# Designing a minibinder for the loops of a thioredoxin family protein

How do you grip a surface with so few large side chains? The site on this thioredoxin family protein from Microbacteriaceae is almost entirely loop, rich in glycine, alanine and proline. Such a surface mixes small nonpolar patches with polar backbone groups, which are costly to bury without hydrogen-bond partners.

The target: MATIELLHIAGCPNSELTLVRLQRAVDNAMPSNTLITSTVVDSAETAAQVPFAGSPTILVDGVDLFPTDGRTTDLACRIYHTPNGPAGSPTQQQIEAALAAHG

The starting design, a 93-residue minibinder: MSKLEKAFEILKKIEEKLGLSEEDYKNIEISENGIIVYYLVDSVDLSEIDENGKPISAPGLILSIMILEDEIIIDVFDKNGKHLKKVIKEIPQ

This is the structural model for those sequences.
């Protein structure tokens, strides 16, 4: 079963939106017992020990669901490139498509 | 004046300082807690907002301006989304 983790920092308001979208995408695409774990990244050392690419980062089995060259130890918000332009969160459809491609 | 109207007035003042306008918007996100606006620019100079704000020039910079209840957060990213700079200012009352 896939392990899903949301990495975020306290200063980015998009974490709640992303969690809602992730939960909806998981409900649509994953087994009913799939658990989402939320983890606060609060230091550069913690950021260096996970594949953090800015807040929020979504990991499936420890791998960034949206691979990027932009791994960072900065405690900063992340940019997602969406059909509507740059944003602080992927769309629910992007998450669903990425989850489907993962498996 | 509503919180949202106040946030847009603050945003307009910041846009004026940065030489930006609504034509530069690429996306906007509105929530109960504030707004976040995203711009694509080839340069940004934050020196009027932050004493340590040095100009940054590169093609395809992404600038985000986040207006919250009591603070303004400005972030600059390169075209690939790598974070380059953050400025935080309190909103004067």
């Amino acid at each position: 079963m896939a392990t899903i983790e949301l990495l975020h920092i306290a200063g980015c308001p998009n974490s709640e939106l992303t969690l809602v979208r992730l939960q909806r995408a998981v409900d649509n695409a994953m087994p009913s017992n799939t658990l989402i774990t939320s983890t606060v990244v609060d230091s550069a050392e913690t950021a260096a020990q996970v594949p953090f690419a800015g807040s929020p980062t979504i990991l499936v089995d420890g791998v960034d669901l949206f691979p990027t060259d932009g791994r960072t130890t900065d405690l900063a918000c992340r940019i997602y490139h969406t059909p509507n332009g740059p944003a602080g969160s992927p769309t629910q459809q992007q998450i669903e498509a990425a989850l489907a491609a993962h498996g | 004046m509503s919180k949202l109207e106040k946030a847009f007035e603050i945003l307009k003042k910041i846009e004026e300082k940065l030489g930006l306008s609504e034509e530069d918007y690429k996306n906007i996100e509105i929530s109960e807690n504030g707004i976040i606006v995203y711009y694509l620019v080839d340069s940004v100079d934050l020196s009027e907002i932050d004493e340590n704000g040095k100009p940054i020039s590169a093609p395809g910079l992404i600038l985000s301006i986040m207006i919250l209840e009591d603070e303004i957060i400005i972030d600059v990213f390169d075209k690939n989304g790598k974070h380059l700079k953050k400025v935080i200012k309190e909103i004067p009352q």

All structures and binding outcomes here come from computational predictions, and none has been tested by experiment.

On the binder's first strand, K26 rests against target P86, while N27 and E29 hydrogen-bond to the backbone of target P86 and G88, respectively. Binder Y38, I62 and F77 gather around target I79, binder I36 and M66 meet target P13, and binder H83 lies against target A76. Each trial makes one substitution in the working design, the best so far.

## Trial 1: Y38->Q

What happens when glutamine replaces Y38 on the binder's second strand? Predicted affinity falls sharply. The tyrosine lies against target I79, P86 and A87 and hydrogen-bonds to the backbone of G88, whereas the variant cannot be placed reliably. Glutamine can form hydrogen bonds too, but probably cannot stand in for the broad ring.

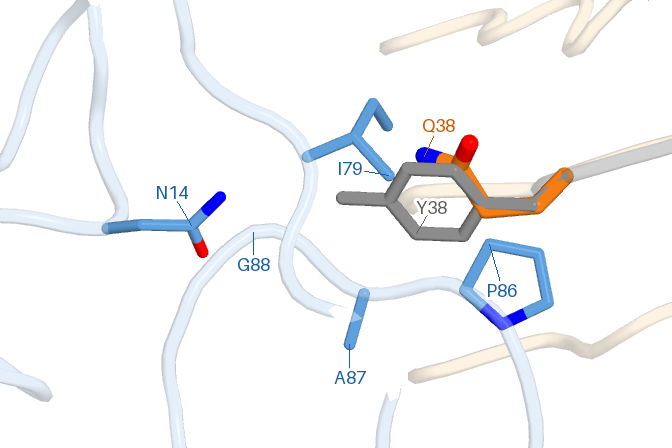
Y38->Q laid onto the earlier design's pose, with the old side chain in gray, the new one in orange and target N14, I79, P86, A87 and G88 in blue. Only one of the repeated predictions is pictured each time, with dashes for its possible hydrogen bonds; only those that persist from model to model count as bonds in the text.

## Trial 2: N27->L

How does leucine fare in place of N27 on the binder's first strand? Predicted binding is weaker, and the pose becomes uncertain. Leucine is close to asparagine in size, but its hydrocarbon side chain cannot supply the hydrogen bond to the backbone of target P86, a likely cause of the loss.

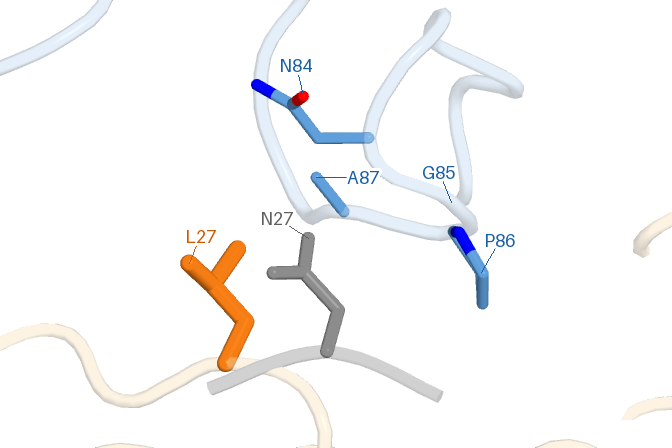
N27->L beside target N84, G85, P86 and A87.

## Trial 3: E29->R

What does reversing a first-strand charge with E29->R do? It is expected to reduce affinity. The glutamate accepts a hydrogen bond from the backbone of target G88, while the variant has no dependable pose. Arginine's side chain is a donor, so it presumably cannot take over that role.

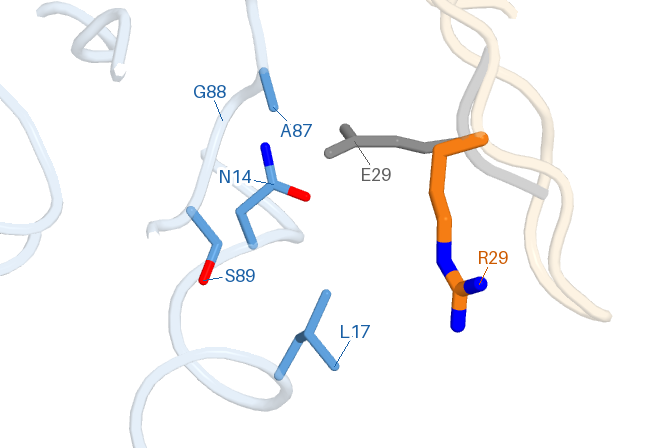
E29->R laid onto the earlier design's pose, with target N14, L17, A87, G88 and S89.

## Trial 4: N27->S

What about small, polar serine in place of binder N27? Predicted affinity falls, and the binder's placement is unclear. Serine may be too short to reach the backbone of target P86 as asparagine does. Together with the leucine result, this suggests that both polarity and reach matter.

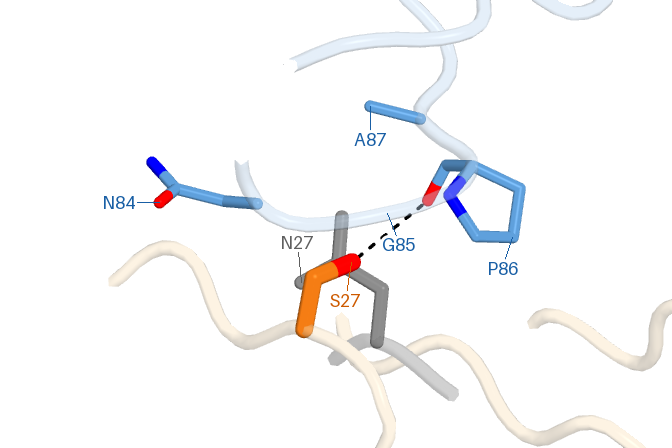
N27->S with target N84, G85, P86 and A87.

## Trial 5: I73->V

Does trimming binder I73 to valine on the sixth strand matter? Predicted affinity is essentially unchanged. Neither side chain keeps up a contact with the target, which fits the neutral result. A hydrogen bond appears between binder E29 and target N14 without evident benefit, and the working design keeps I73.

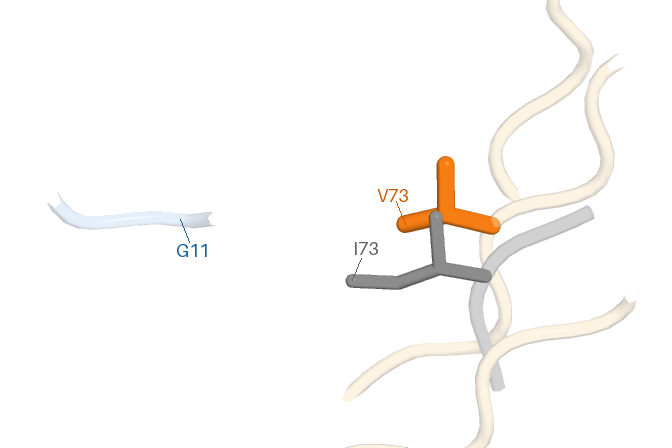
I73->V shown with target G11.

## Trial 6: K79->N

What follows when asparagine replaces K79 in a binder loop? Predicted binding is much weaker. The lysine only grazes target H81, yet the variant yields no trustworthy pose. So slight a contact does not explain so large a loss.

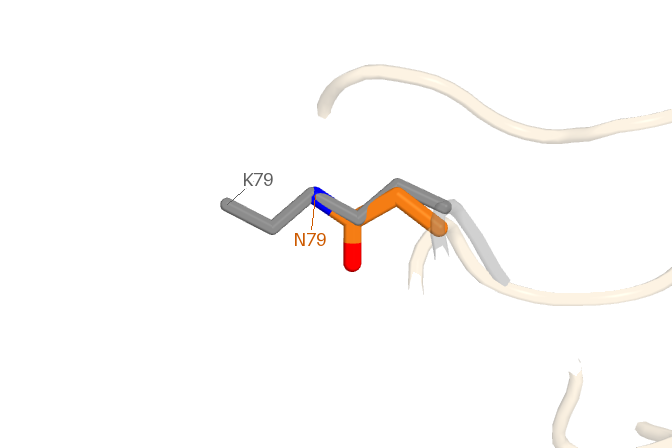
K79->N laid onto the earlier design's pose, with no target residue close enough to be drawn.

## Trial 7: H83->D

How does the binder respond to aspartate in place of its loop residue H83? Predicted affinity drops steeply. Histidine rests against target A76, and with aspartate the arrangement of the complex is uncertain. A short carboxylate is probably a poor partner for alanine, and nearby target D74 may repel it.

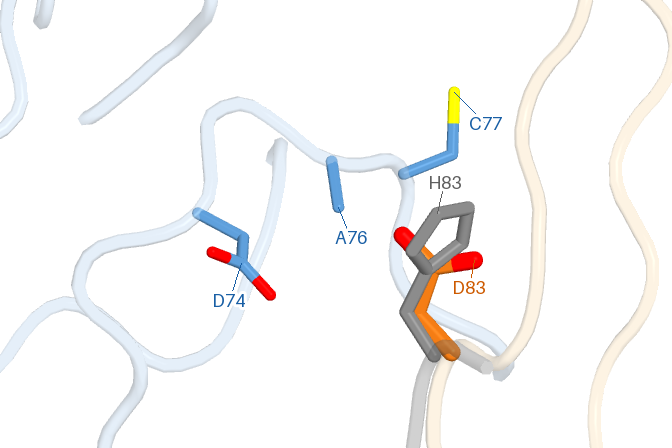
H83->D near target D74, A76 and C77.

## Trial 8: F77->H

What comes of exchanging rings with F77->H on the binder's sixth strand? The substitution is expected to enhance affinity. Phenylalanine packs against target C77 and I79. Histidine keeps the I79 contact and hydrogen-bonds to the backbone of C77, so a polar ring seems well suited to this mixed surface.

Binder E29 also gains a hydrogen bond to target N14 and contact with A87, which may contribute. H77 joins the working design.

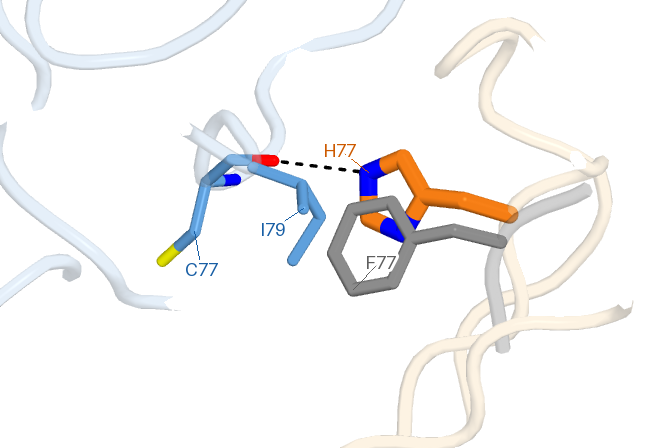
F77->H beside target C77 and I79.

## Trial 9: L68->M

What does methionine do in place of L68 in a binder loop? Predicted binding stays about the same. Leucine has no lasting contact with the target, whereas flexible methionine reaches target P13. Meanwhile, binder E29 loses its hydrogen bond to target N14, perhaps offsetting any gain. The working design keeps L68.

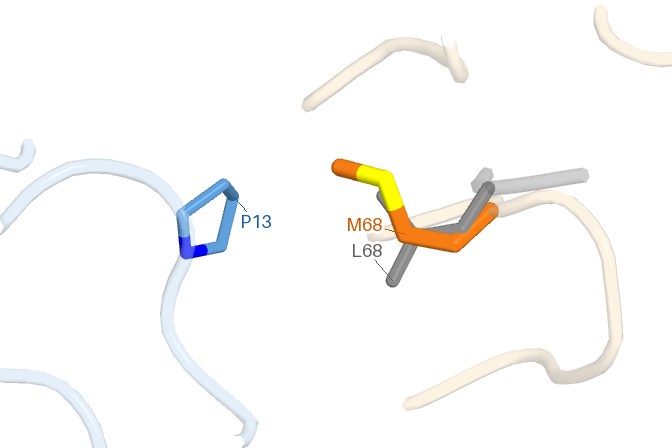
L68->M with target P13.

## Trial 10: Y38->N

How does asparagine fare in place of binder Y38? Predicted binding is far weaker, and no reliable pose emerges. This short amide probably cannot cover target I79, P86 and A87 while reaching the backbone of G88, as tyrosine does.

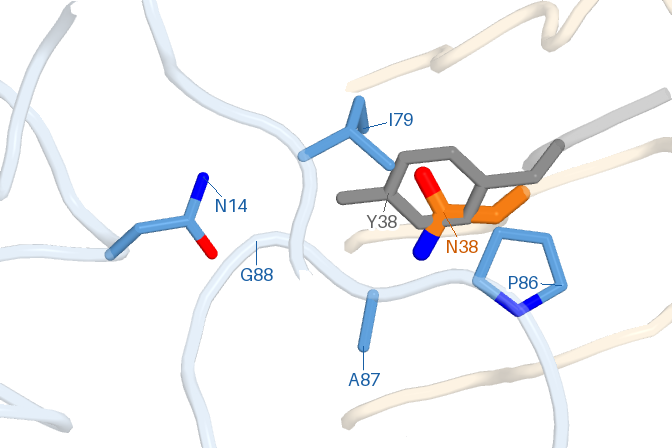
Y38->N among target N14, I79, P86, A87 and G88.

## Trial 11: Y38->F

What if binder Y38 becomes phenylalanine, the same ring without the hydroxyl? Predicted affinity falls. The ring still meets target I79, P86 and A87 and also touches G88, but the backbone hydrogen bond is gone. Elsewhere, binder I36 loses contact with target P13, and binder H83 loses the packing and hydrogen bond it has with target D74 in the working design.

The penalty is smaller than with either amide, suggesting that ring and hydroxyl both contribute.

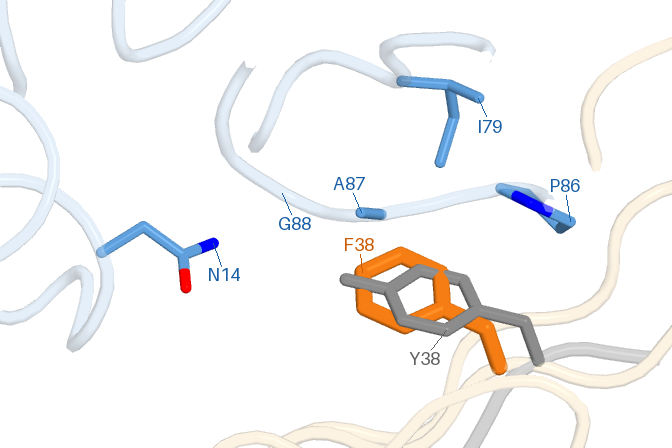
Y38->F with target N14, I79, P86, A87 and G88.

## Trial 12: K26->R

Does swapping K26 for arginine on the binder's first strand make a difference? Predicted affinity rises sharply. Both residues are positive and both lie against target P86, so the contacts alone do not explain the gain. Arginine's flat guanidinium group may fit the proline ring better than lysine's slender chain. R26 is carried forward alongside H77.

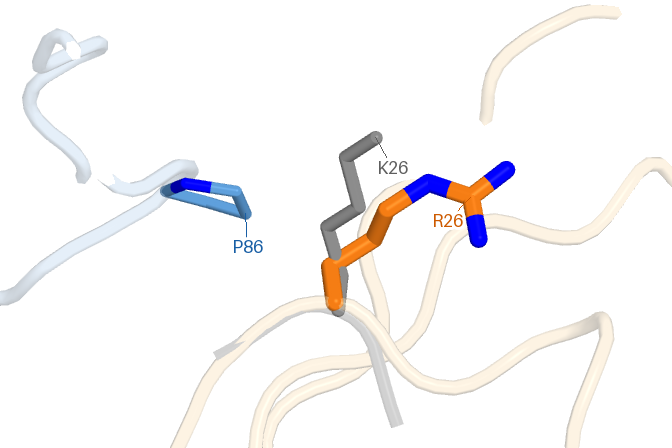
K26->R beside target P86.

## Trial 13: K82->I

What is the effect of isoleucine in place of K82 in a binder loop? It is expected to reduce affinity. Either side chain merely brushes target D69 and G70, leaving the cause unclear. One possibility is that lysine offers a longer-range attraction to D69 that uncharged isoleucine cannot.

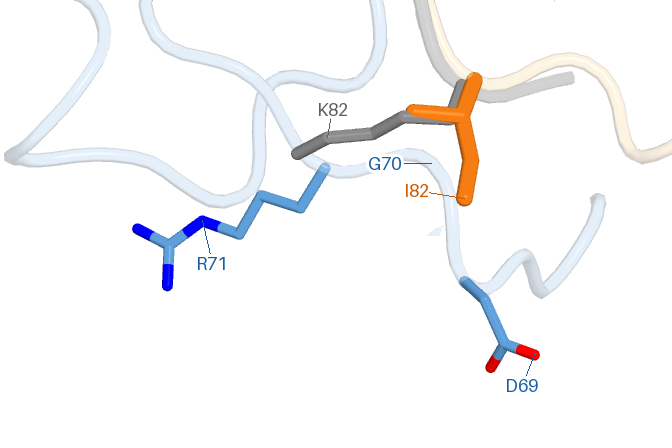
K82->I near target D69, G70 and R71.

## Trial 14: I36->Y

What happens when I36 on the binder's second strand grows into tyrosine? Predicted binding is weaker. Tyrosine retains the contact with target P13 and extends to N14, while binder N27 gains packing against target N84 and G85.

Binder E29, however, gives up its hydrogen bonds to target N14 and G88 and its contact with A87, forming a salt bridge with target R21 instead. The bulky ring may displace the glutamate from a more valuable position.

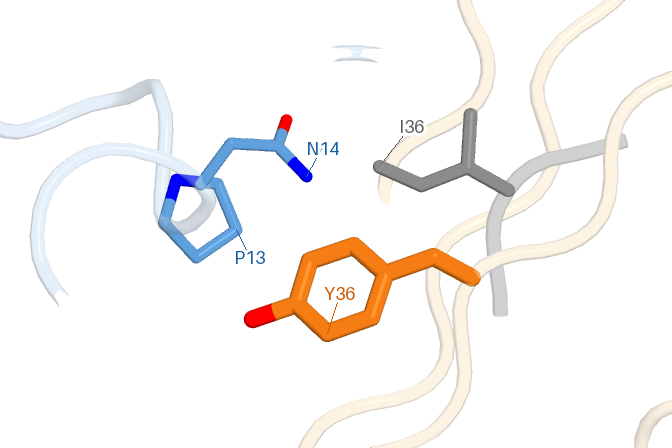
I36->Y with target P13 and N14.

## Trial 15: R26->S

How does serine compare with arginine at binder position 26? Predicted affinity falls a long way. Serine still touches target P86, as lysine and arginine do, so merely making contact is not enough. A long side chain, a positive charge or both seem to matter.

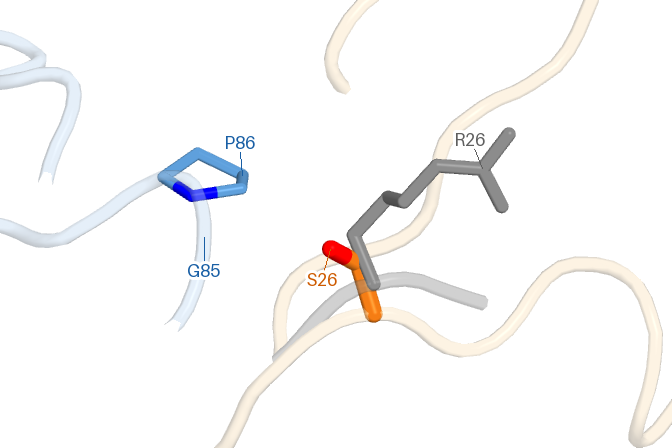
R26->S beside target G85 and P86.

## Trial 16: K79->Y

What does an aromatic tyrosine do in place of binder K79? It is expected to reduce affinity greatly. The variant cannot be positioned with confidence, and lysine's glancing contact with target H81 again offers little explanation. Both replacements tried here remove a positive charge, which may be the common cause.

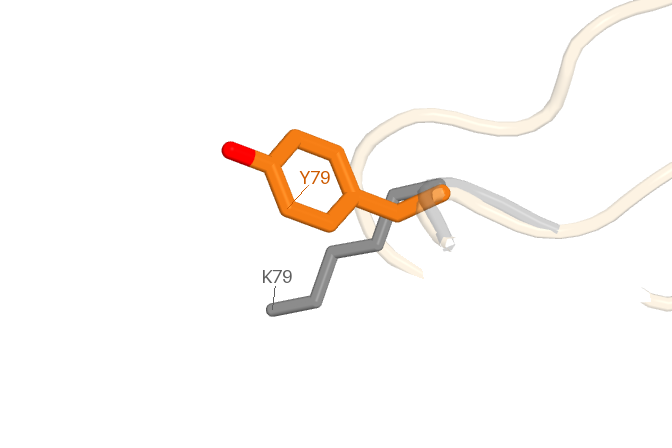
K79->Y laid onto the earlier design's pose, with no target residue near enough to be shown.

## Trial 17: E29->D

What if binder E29 keeps its charge but shortens to aspartate? Predicted binding is much weaker. Glutamate hydrogen-bonds to target N14 and the backbone of G88 and lies against A87, while aspartate only skims N14 and G88. Losing one methylene group apparently leaves the carboxylate short of its partners.

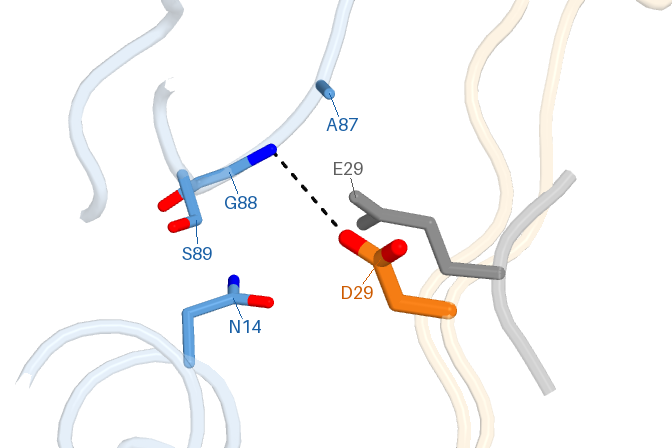
E29->D with target N14, A87, G88 and S89.

## Trial 18: Y38->E

How does the binder fare with glutamate in place of Y38? Predicted affinity falls steeply, and the pose is left in doubt. A carboxylate is probably a poor match for the nonpolar target residues I79, P86 and A87 that tyrosine covers. Unlike the hydroxyl that bonds to target G88, it also cannot act as a donor.

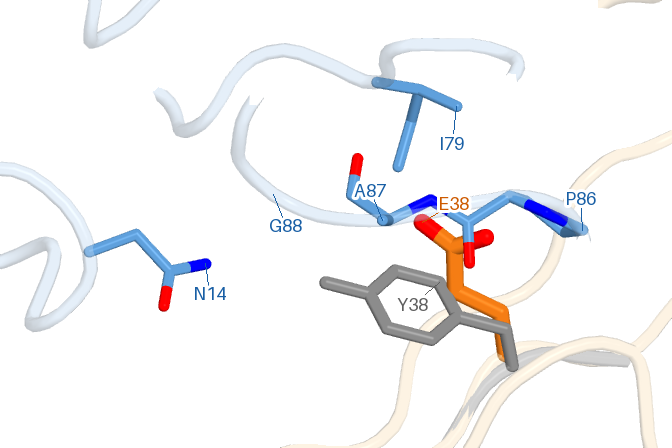
Y38->E laid onto the earlier design's pose, with target N14, I79, P86, A87 and G88.

## The final design: F77->H and K26->R

The best design overall carries F77->H and K26->R. Its predicted binding is far stronger than that of the starting design, and its interface is modelled with confidence.

The final sequence: MSKLEKAFEILKKIEEKLGLSEEDYRNIEISENGIIVYYLVDSVDLSEIDENGKPISAPGLILSIMILEDEIIIDVHDKNGKHLKKVIKEIPQ

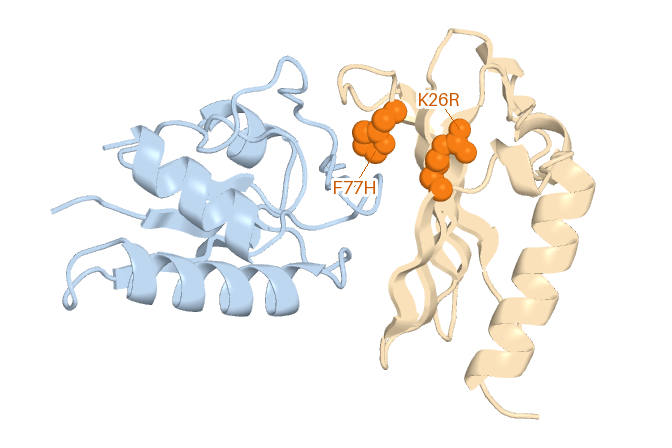
The whole final complex, with the target in pale blue, the binder in pale orange and the side chains from K26->R and F77->H as orange spheres.

## What this target wants from a binder

The predictions favor side chains that cover the target's nonpolar patches while hydrogen-bonding to its loop backbone. Binder Y38 is the clearest case, spanning target I79, P86 and A87 and bonding to G88. Binder H77 does something similar at target I79 and C77. Around them, hydrophobic binder residues I36 and M66 cover target P13, and binder I62 meets target I79 and P86, though I62 and M66 are never varied.

On the binder's first strand, reach appears to matter as much as chemistry. The predictions favor arginine at 26 against target P86, asparagine at 27 for that proline's backbone, and glutamate at 29 for target N14 and G88. In the binder's loops, they favor histidine at 83 beside target D74 and A76, and lysines at 79 and 82 despite their faint contacts.

The changes to avoid, by the same predictions, are removing the ring or hydroxyl from binder position 38, shortening the side chains at 26, 27 or 29, and reversing the charge at 29. Leucine at 27, tyrosine at 36 and aspartate at 83 are also disfavored. A new contact seems to offer little if it disturbs the hydrogen bonds already in place.